# Editing a minibinder against a DUF6879 protein

The target is a DUF6879 domain-containing protein from Pseudonardiales relatives of the order Pseudonocardiales, and its sequence here may cover just one domain. The site spans helices, strands and loops, mixing charged side chains with histidines, aromatic rings and leucines.

Target sequence: MGRTLTDGEVNDLFESYRYTARRLEPRDTYNTKPEDESRRQLYAAGQLTDFSYLDPWVDKVSGWRSRGKRIQRVRVVTEPLSLDARYLLGLAKVNVRAGDEIRYLPRRRAEELDLDLPDQDYWIFDATTAAIIHFDDDDWFTAWELVDDPAEIVSKLHHFDAAWHYSVSRDEFAAMHGVVDE

Starting binder, 71 residues: DPELEERRRRYREGFRAYREAVAELRRRNPDDDGTGPDSPIFRYEQRVAESDERLTYETLRRIFAEILAEQ

Predicted structure:
Amino acid sequence: MGRTLTDGEVNDLFESYRYTARRLEPRDTYNTKPEDESRRQLYAAGQLTDFSYLDPWVDKVSGWRSRGKRIQRVRVVTEPLSLDARYLLGLAKVNVRAGDEIRYLPRRRAEELDLDLPDQDYWIFDATTAAIIHFDDDDWFTAWELVDDPAEIVSKLHHFDAAWHYSVSRDEFAAMHGVVDE
Amino acid sequence: DPELEERRRRYREGFRAYREAVAELRRRNPDDDGTGPDSPIFRYEQRVAESDERLTYETLRRIFAEILAEQ
Repeated sequence: MGRTLTDGEVNDLFESYRYTARRLEPRDTYNTKPEDESRRQLYAAGQLTDFSYLDPWVDKVSGWRSRGKRIQRVRVVTEPLSLDARYLLGLAKVNVRAGDEIRYLPRRRAEELDLDLPDQDYWIFDATTAAIIHFDDDDWFTAWELVDDPAEIVSKLHHFDAAWHYSVSRDEFAAMHGVVDE
Repeated sequence: DPELEERRRRYREGFRAYREAVAELRRRNPDDDGTGPDSPIFRYEQRVAESDERLTYETLRRIFAEILAEQ
């Protein structure tokens, strides 16, 4: 593993990018906070009504978008959707309204097209720097890894571009999967 | 499945075209770090991502030629 980034260094990448931040999200489940499980269960029961915990990220995205920056994410998901994937699809309405460009690519379609997508989570900033996000076997976040080797960046860019190209918008994907936004 | 193998071959050819285009743009623009819309590398990448066409070798070569013509 290359150089590990601190949380502060990752924050600096997000605050300093000038044009584009791009994310490949190939996992069906993400565990970052203990509260996520109870929120997933409330969402599945139709009982999640308070989305204000998303406000810190939404405020950052809105700020970046107001300055002309893009933030783009492709979620590669298995169908039928996992509990977490369905929950995140529902939440993504809030992100998209703030200008977070989130698209979905069914894993079966990526495989049919032989896109050879990595199973790594990563962000690419301004087509020059990437941060890999590591998860353990229980889907818990463990570390950030810096990538700045040009050959690795080109490979990551190509994989992101292919995933983005063949993906559909969050709103189209939500409609396909019966997600009601109100 | 012969049809699936054909799709895989076409995708790999496209990936080669993408890699060759970026390498050539770097050779022509040694001070270009890939950042922002003034970078031909940045414009190539964006145009590939937003294209309505399949990412074949021919399509990626045509996009590359368009970027060169803008120089």

All structures and binding outcomes here come from computation, and none has been measured.

## Step 1: R54D

Problem: Does the R54D variant show enhanced predicted affinity over the starting design?

Solution: Yes, enhanced, and R54D is kept. This binder loop position only grazes target H165 and Y166 with either side chain, so its contacts do not explain the gain. Elsewhere, binder R8 comes to rest against target L113.

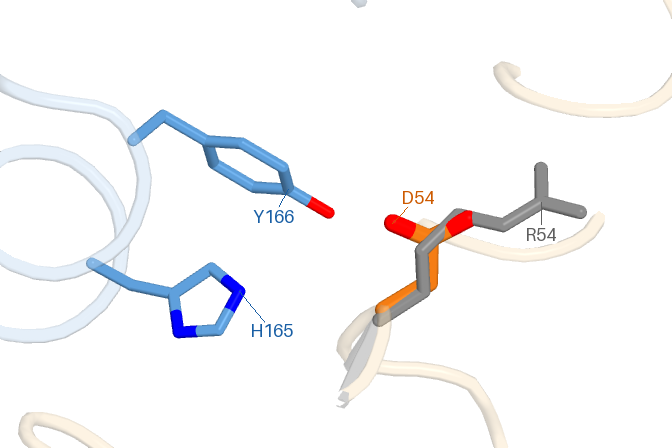
R54D beside target H165 and Y166, with the old side chain gray, the new one orange and target residues blue. Throughout, dashed lines are the polar contacts of just the one model drawn; the text follows the consensus of the predictions, so the two can differ.

## Step 2: G36T

Problem: Is predicted binding increased, decreased or unchanged by G36T?

Solution: Decreased, so glycine stays. Binder G36 lies in a loop, brushing target Y19, and the threonine variant cannot be placed reliably on the target. The loop may need glycine's small size or backbone freedom.

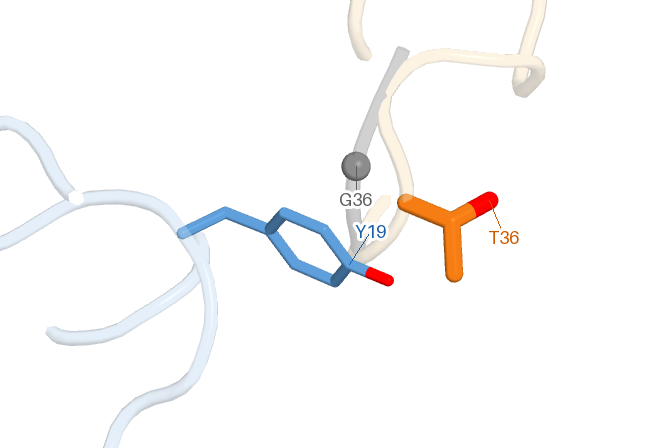
G36T with target Y19.

## Step 3: Y18R/T35V

Problem: Would Y18R/T35V strengthen the binder's modelled grip?

Solution: Yes, greatly, and both edits carry forward. In the binder's first helix, Y18 lies against target H158 and hydrogen-bonds to D161. Arginine instead forms a salt bridge with D161, hydrogen-bonds to H158 and extends the packing to target V154 and L157. In the binder loop, V35 retains threonine's contacts with target Y19 and D126 and adds the target's own R18. The new charge pair is a plausible cause, but this step does not separate the edits.

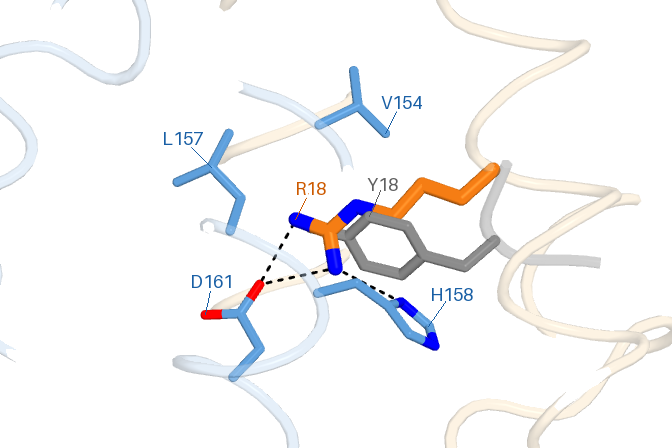
Y18R with target V154, L157, H158 and D161.

## Step 4: E45R

Problem: Is the E45R variant a stronger predicted binder than the best design so far?

Solution: No, far weaker, and it is set aside. E45, in the binder's second helix, touches target L157 and sits near the like charge of D161. Arginine might seem a natural remedy, yet the variant has no dependable bound arrangement. The contacts do not explain why.

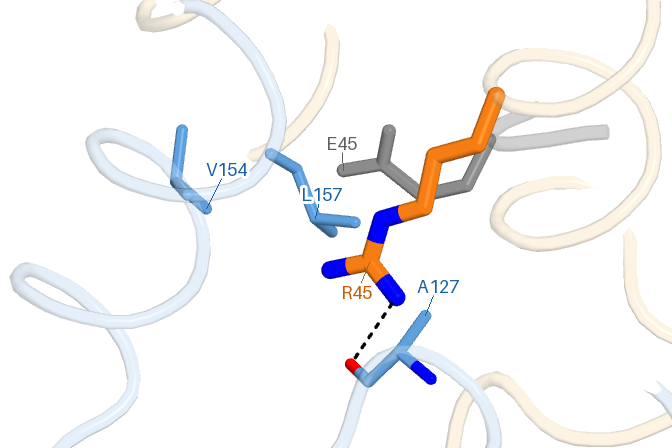
E45R with target A127, V154 and L157.

## Step 5: R18E

Problem: Is the R18E variant predicted to bind the target more strongly?

Solution: No, it appears to bind much more weakly, and binder R18 stays. Glutamate puts a negative charge where arginine pairs with target D161. Trading attraction for repulsion probably explains why no convincing complex emerges.

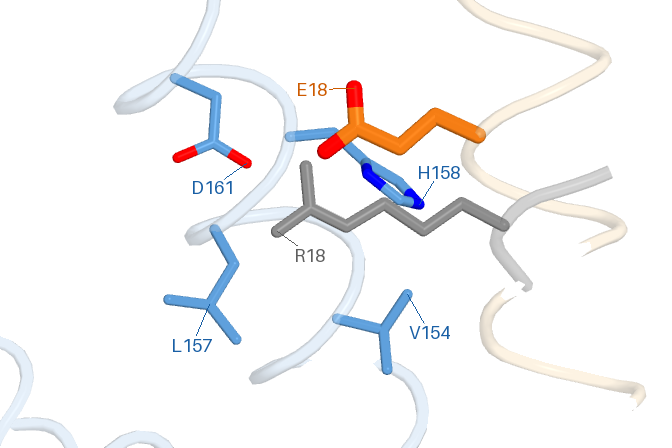
R18E with target V154, L157, H158 and D161.

## Step 6: R8I/R18Q/E53F

Problem: Is R8I/R18Q/E53F expected to be affinity-enhancing or affinity-reducing?

Solution: Expected to be sharply reducing, so the edits are dropped. The binder's first helix gives up the charges that pair R8 with target D114 and R18 with target D161, while loop residue E53, which skims target H165, becomes a bulky ring. The variant's placement is uncertain. The missing salt bridges are likely contributors, though no single edit can be blamed.

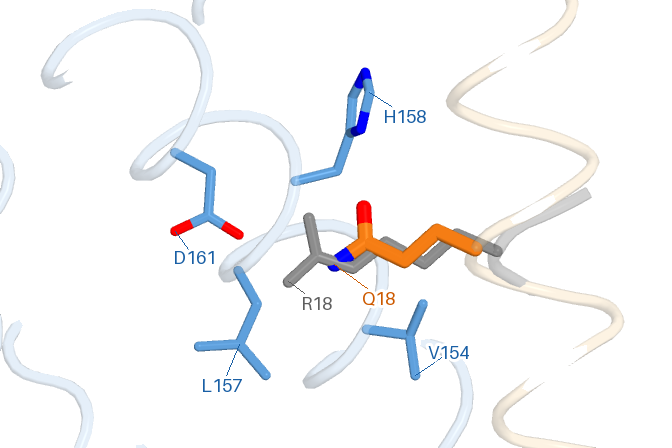
R18Q with target V154, L157, H158 and D161.

## Step 7: Y11V/G14S/D54N

Problem: Does Y11V/G14S/D54N show enhanced computed affinity over the best design so far?

Solution: No, greatly diminished, and none of it is kept. Binder Y11, in the first helix, nestles against target L115, H158 and A162, whereas valine scarcely reaches D114 and L115. Binder position 14 just brushes H158 either way. Binder D54 by now hydrogen-bonds to target H165 and Y166, and asparagine holds only H165. Binder F15 and L55 also lose packing. Removing the aromatic ring may matter most, but that edit is not isolated.

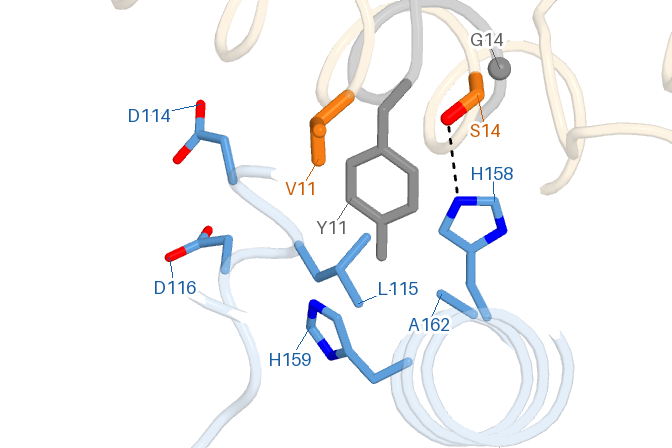
Y11V/G14S with target D114, L115, D116, H158, H159 and A162.

## Step 8: G36D

Problem: Does G36D leave predicted binding increased, decreased or unchanged?

Solution: Decreased by a wide margin, so glycine stays. Its light touch on target Y19 gives way to no lasting contact, and neighboring binder V35 leaves target R18, Y19 and D126 for T128. Together with G36T, this suggests that a side chain here disturbs the loop's shape.

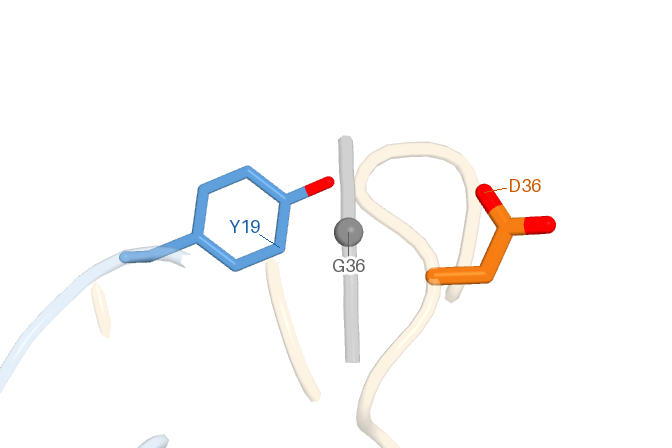
G36D with target Y19.

## Step 9: D33H/E45R/S51G

Problem: Would D33H/E45R/S51G strengthen how the binder grips the target?

Solution: Yes, it strengthens predicted binding, and all three edits are kept. Binder R45 lies against target L157 and D161, removing glutamate's like-charge pairing with D161. In the binder's loops, G51 makes a backbone hydrogen bond to target H165, which serine hardly touches, and position 33 shifts its faint contact from target T128 to A127. Binder L4 and R8 gain contacts at target E112 and E111, although binder R7 nears the like charge of target R109.

E45R alone fares very badly on the same design, so its effect apparently depends on its companions. Perhaps glycine lets the second helix settle differently.

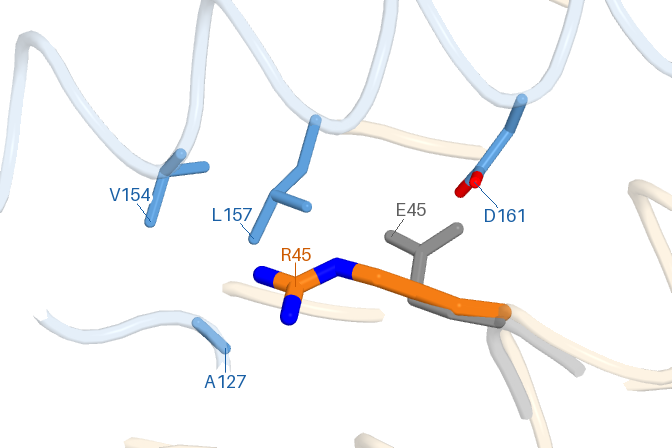
E45R with target A127, V154, L157 and D161, the old binder laid onto the new pose.

## Step 10: V35T

Problem: Is the V35T variant a stronger predicted binder than the best design so far?

Solution: Yes, stronger, and this return to the starting residue is kept. Threonine preserves valine's packing against target Y19 and D126 and adds a hydrogen bond to the D126 backbone, probably through its hydroxyl. Binder R45 also gains a salt bridge with target D161, while approaching the positive target R22. The result hints that Y18R drives the gain in step 3, though the surrounding design differs.

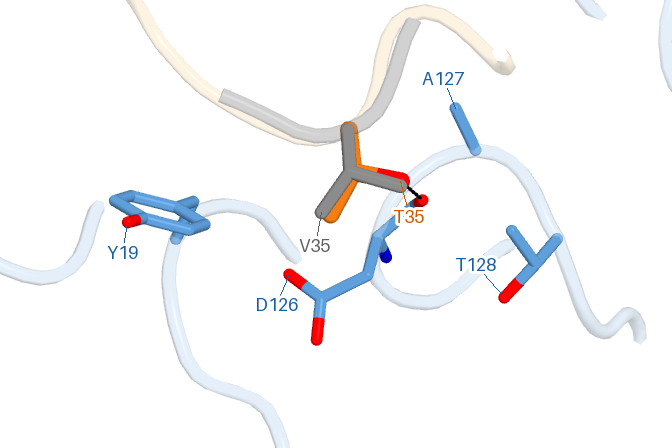
V35T with target Y19, D126, A127 and T128.

## Step 11: R19L

Problem: Is the R19L variant predicted to bind the target more strongly?

Solution: No, it appears to bind more weakly, so binder R19 stays. Leucine sits against target H158, which arginine only grazes. Farther along the same helix, however, binder R8 loses its packing with target E112 and L113, and binder Y11 loses target Y166. Those losses may outweigh the local gain.

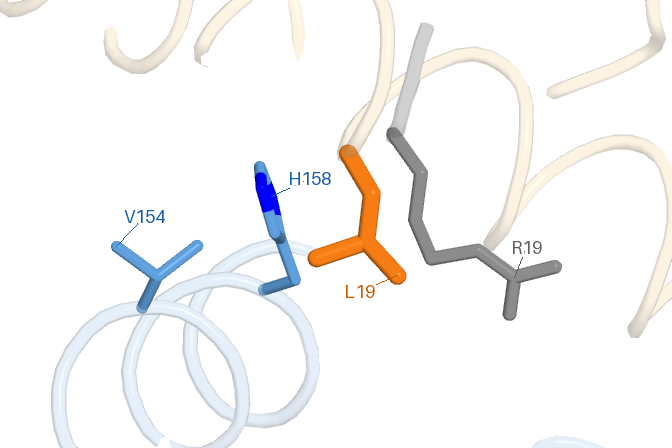
R19L with target V154 and H158.

## Step 12: A49F/E53D

Problem: Is A49F/E53D expected to enhance or reduce affinity?

Solution: Expected to reduce it heavily, and both edits are dropped. Binder A49, in the second helix, fits against target D161 and W164, while the backbone of binder E53 hydrogen-bonds to target H165. The variant finds no trustworthy position. Phenylalanine may be too large for alanine's space, although the shorter acid at 53 could contribute.

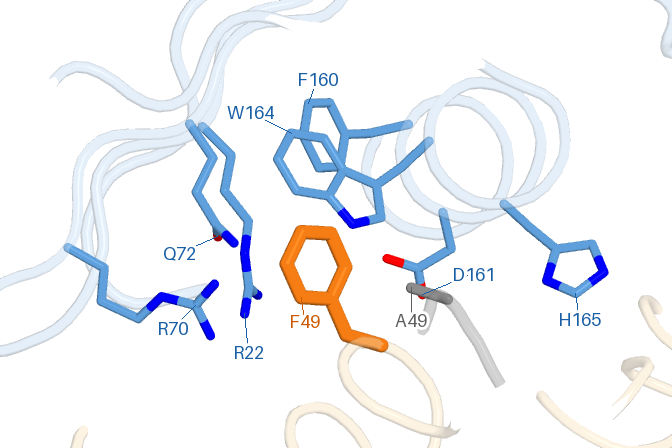
A49F with target R22, R70, Q72, F160, D161, W164 and H165.

## Step 13: G36S/R45L

Problem: Does G36S/R45L show enhanced predicted affinity over the best design so far?

Solution: No, much diminished, and neither edit is kept. Leucine cannot reproduce binder R45's salt bridge with target D161, and serine replaces the loop glycine beside target Y19. Either change could explain why the complex cannot be modelled with confidence.

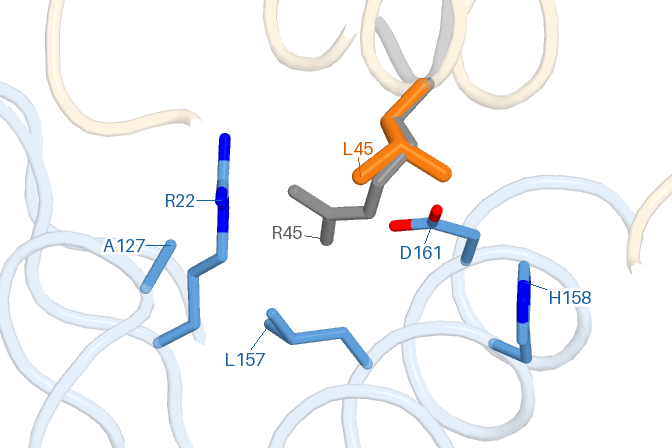
R45L with target R22, A127, L157, H158 and D161, the variant laid onto the earlier design's pose.

## Step 14: F15T/A49H/G51S

Problem: Is predicted binding increased, decreased or unchanged by F15T/A49H/G51S?

Solution: Decreased severely, so the edits are discarded. The binder's first helix loses the F15 ring that meets target H158 and H159. Histidine adds bulk where binder A49 meets target D161 and W164, and serine replaces the glycine whose backbone bonds to target H165. With no reliable structure, lost packing, crowding and a stiffer loop all remain possible causes.

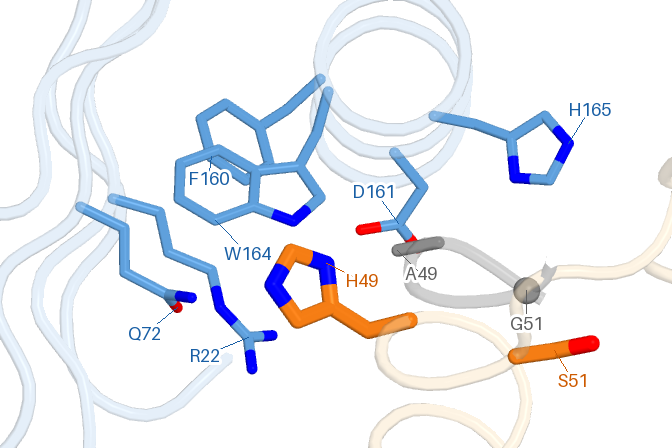
A49H/G51S with target R22, Q72, F160, D161, W164 and H165.

## Step 15: R19E/A49D/E50K

Problem: Would R19E/A49D/E50K strengthen the binder's modelled grip?

Solution: No, it greatly weakens the predicted grip and is not kept. Binder R19 has only a glancing contact with target H158, but A49D places an acid beside target D161, and E50K turns the salt-bridge partner of target R70 positive. No clear binding mode results. Repulsion at either site is a reasonable inference.

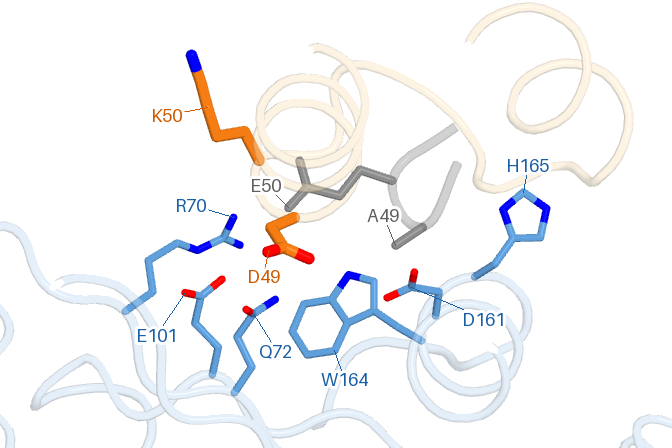
A49D/E50K with target R70, Q72, E101, D161, W164 and H165, the variant laid onto the earlier design's pose.

## The resulting design: Y18R/D33H/E45R/S51G/R54D

The best design overall comes from step 10. It is predicted to bind far better than the start, and its interface is modelled with confidence.

Final sequence: DPELEERRRRYREGFRARREAVAELRRRNPDDHGTGPDSPIFRYRQRVAEGDEDLTYETLRRIFAEILAEQ

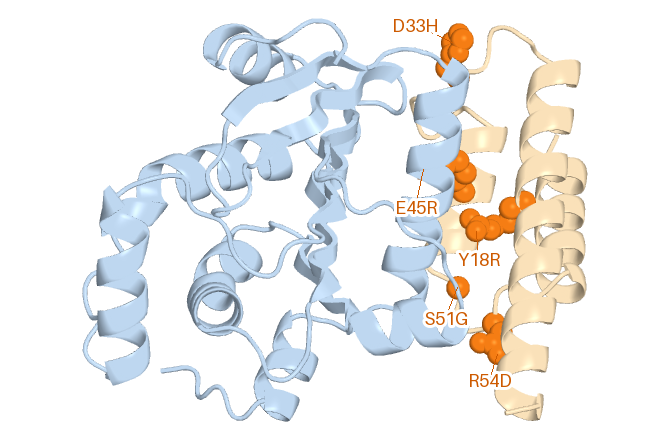
The whole final complex, with the target pale blue, the binder pale orange and side chains that differ from the start as orange spheres.

## What this target wants from a binder

Along the binder's first helix, the predictions favor arginines and aromatic rings. Binder R8 and R12 meet the largely acidic target stretch from E111 to D114. Binder Y11 covers target L115, A162 and Y166, and binder F15 covers H158 and H159. Arginine is favored at binder position 18, although in the final complex it bonds to the backbone of target H158 and leaves the D161 salt bridge to binder R45. That second arginine is favored only in designs that also carry H33 and G51.

Around the second helix, the favored binder has a small A49 against target D161 and W164, an acidic E50 facing target R70, and a following loop whose backbone bonds to target H165 and Y166. Within that loop, L55 supplies packing, and aspartate is preferred to arginine at 54. In the other binder loop, the predictions favor T35, which both packs and hydrogen-bonds, followed by glycine.

The predictions argue against a side chain at binder position 36, an acid at 18, leucine at 19 and E45R on its own. Less certainly, since the edits come in groups, they also disfavor shrinking the rings at 11 and 15, adding bulk or charge at 49, and reversing the charge at 50.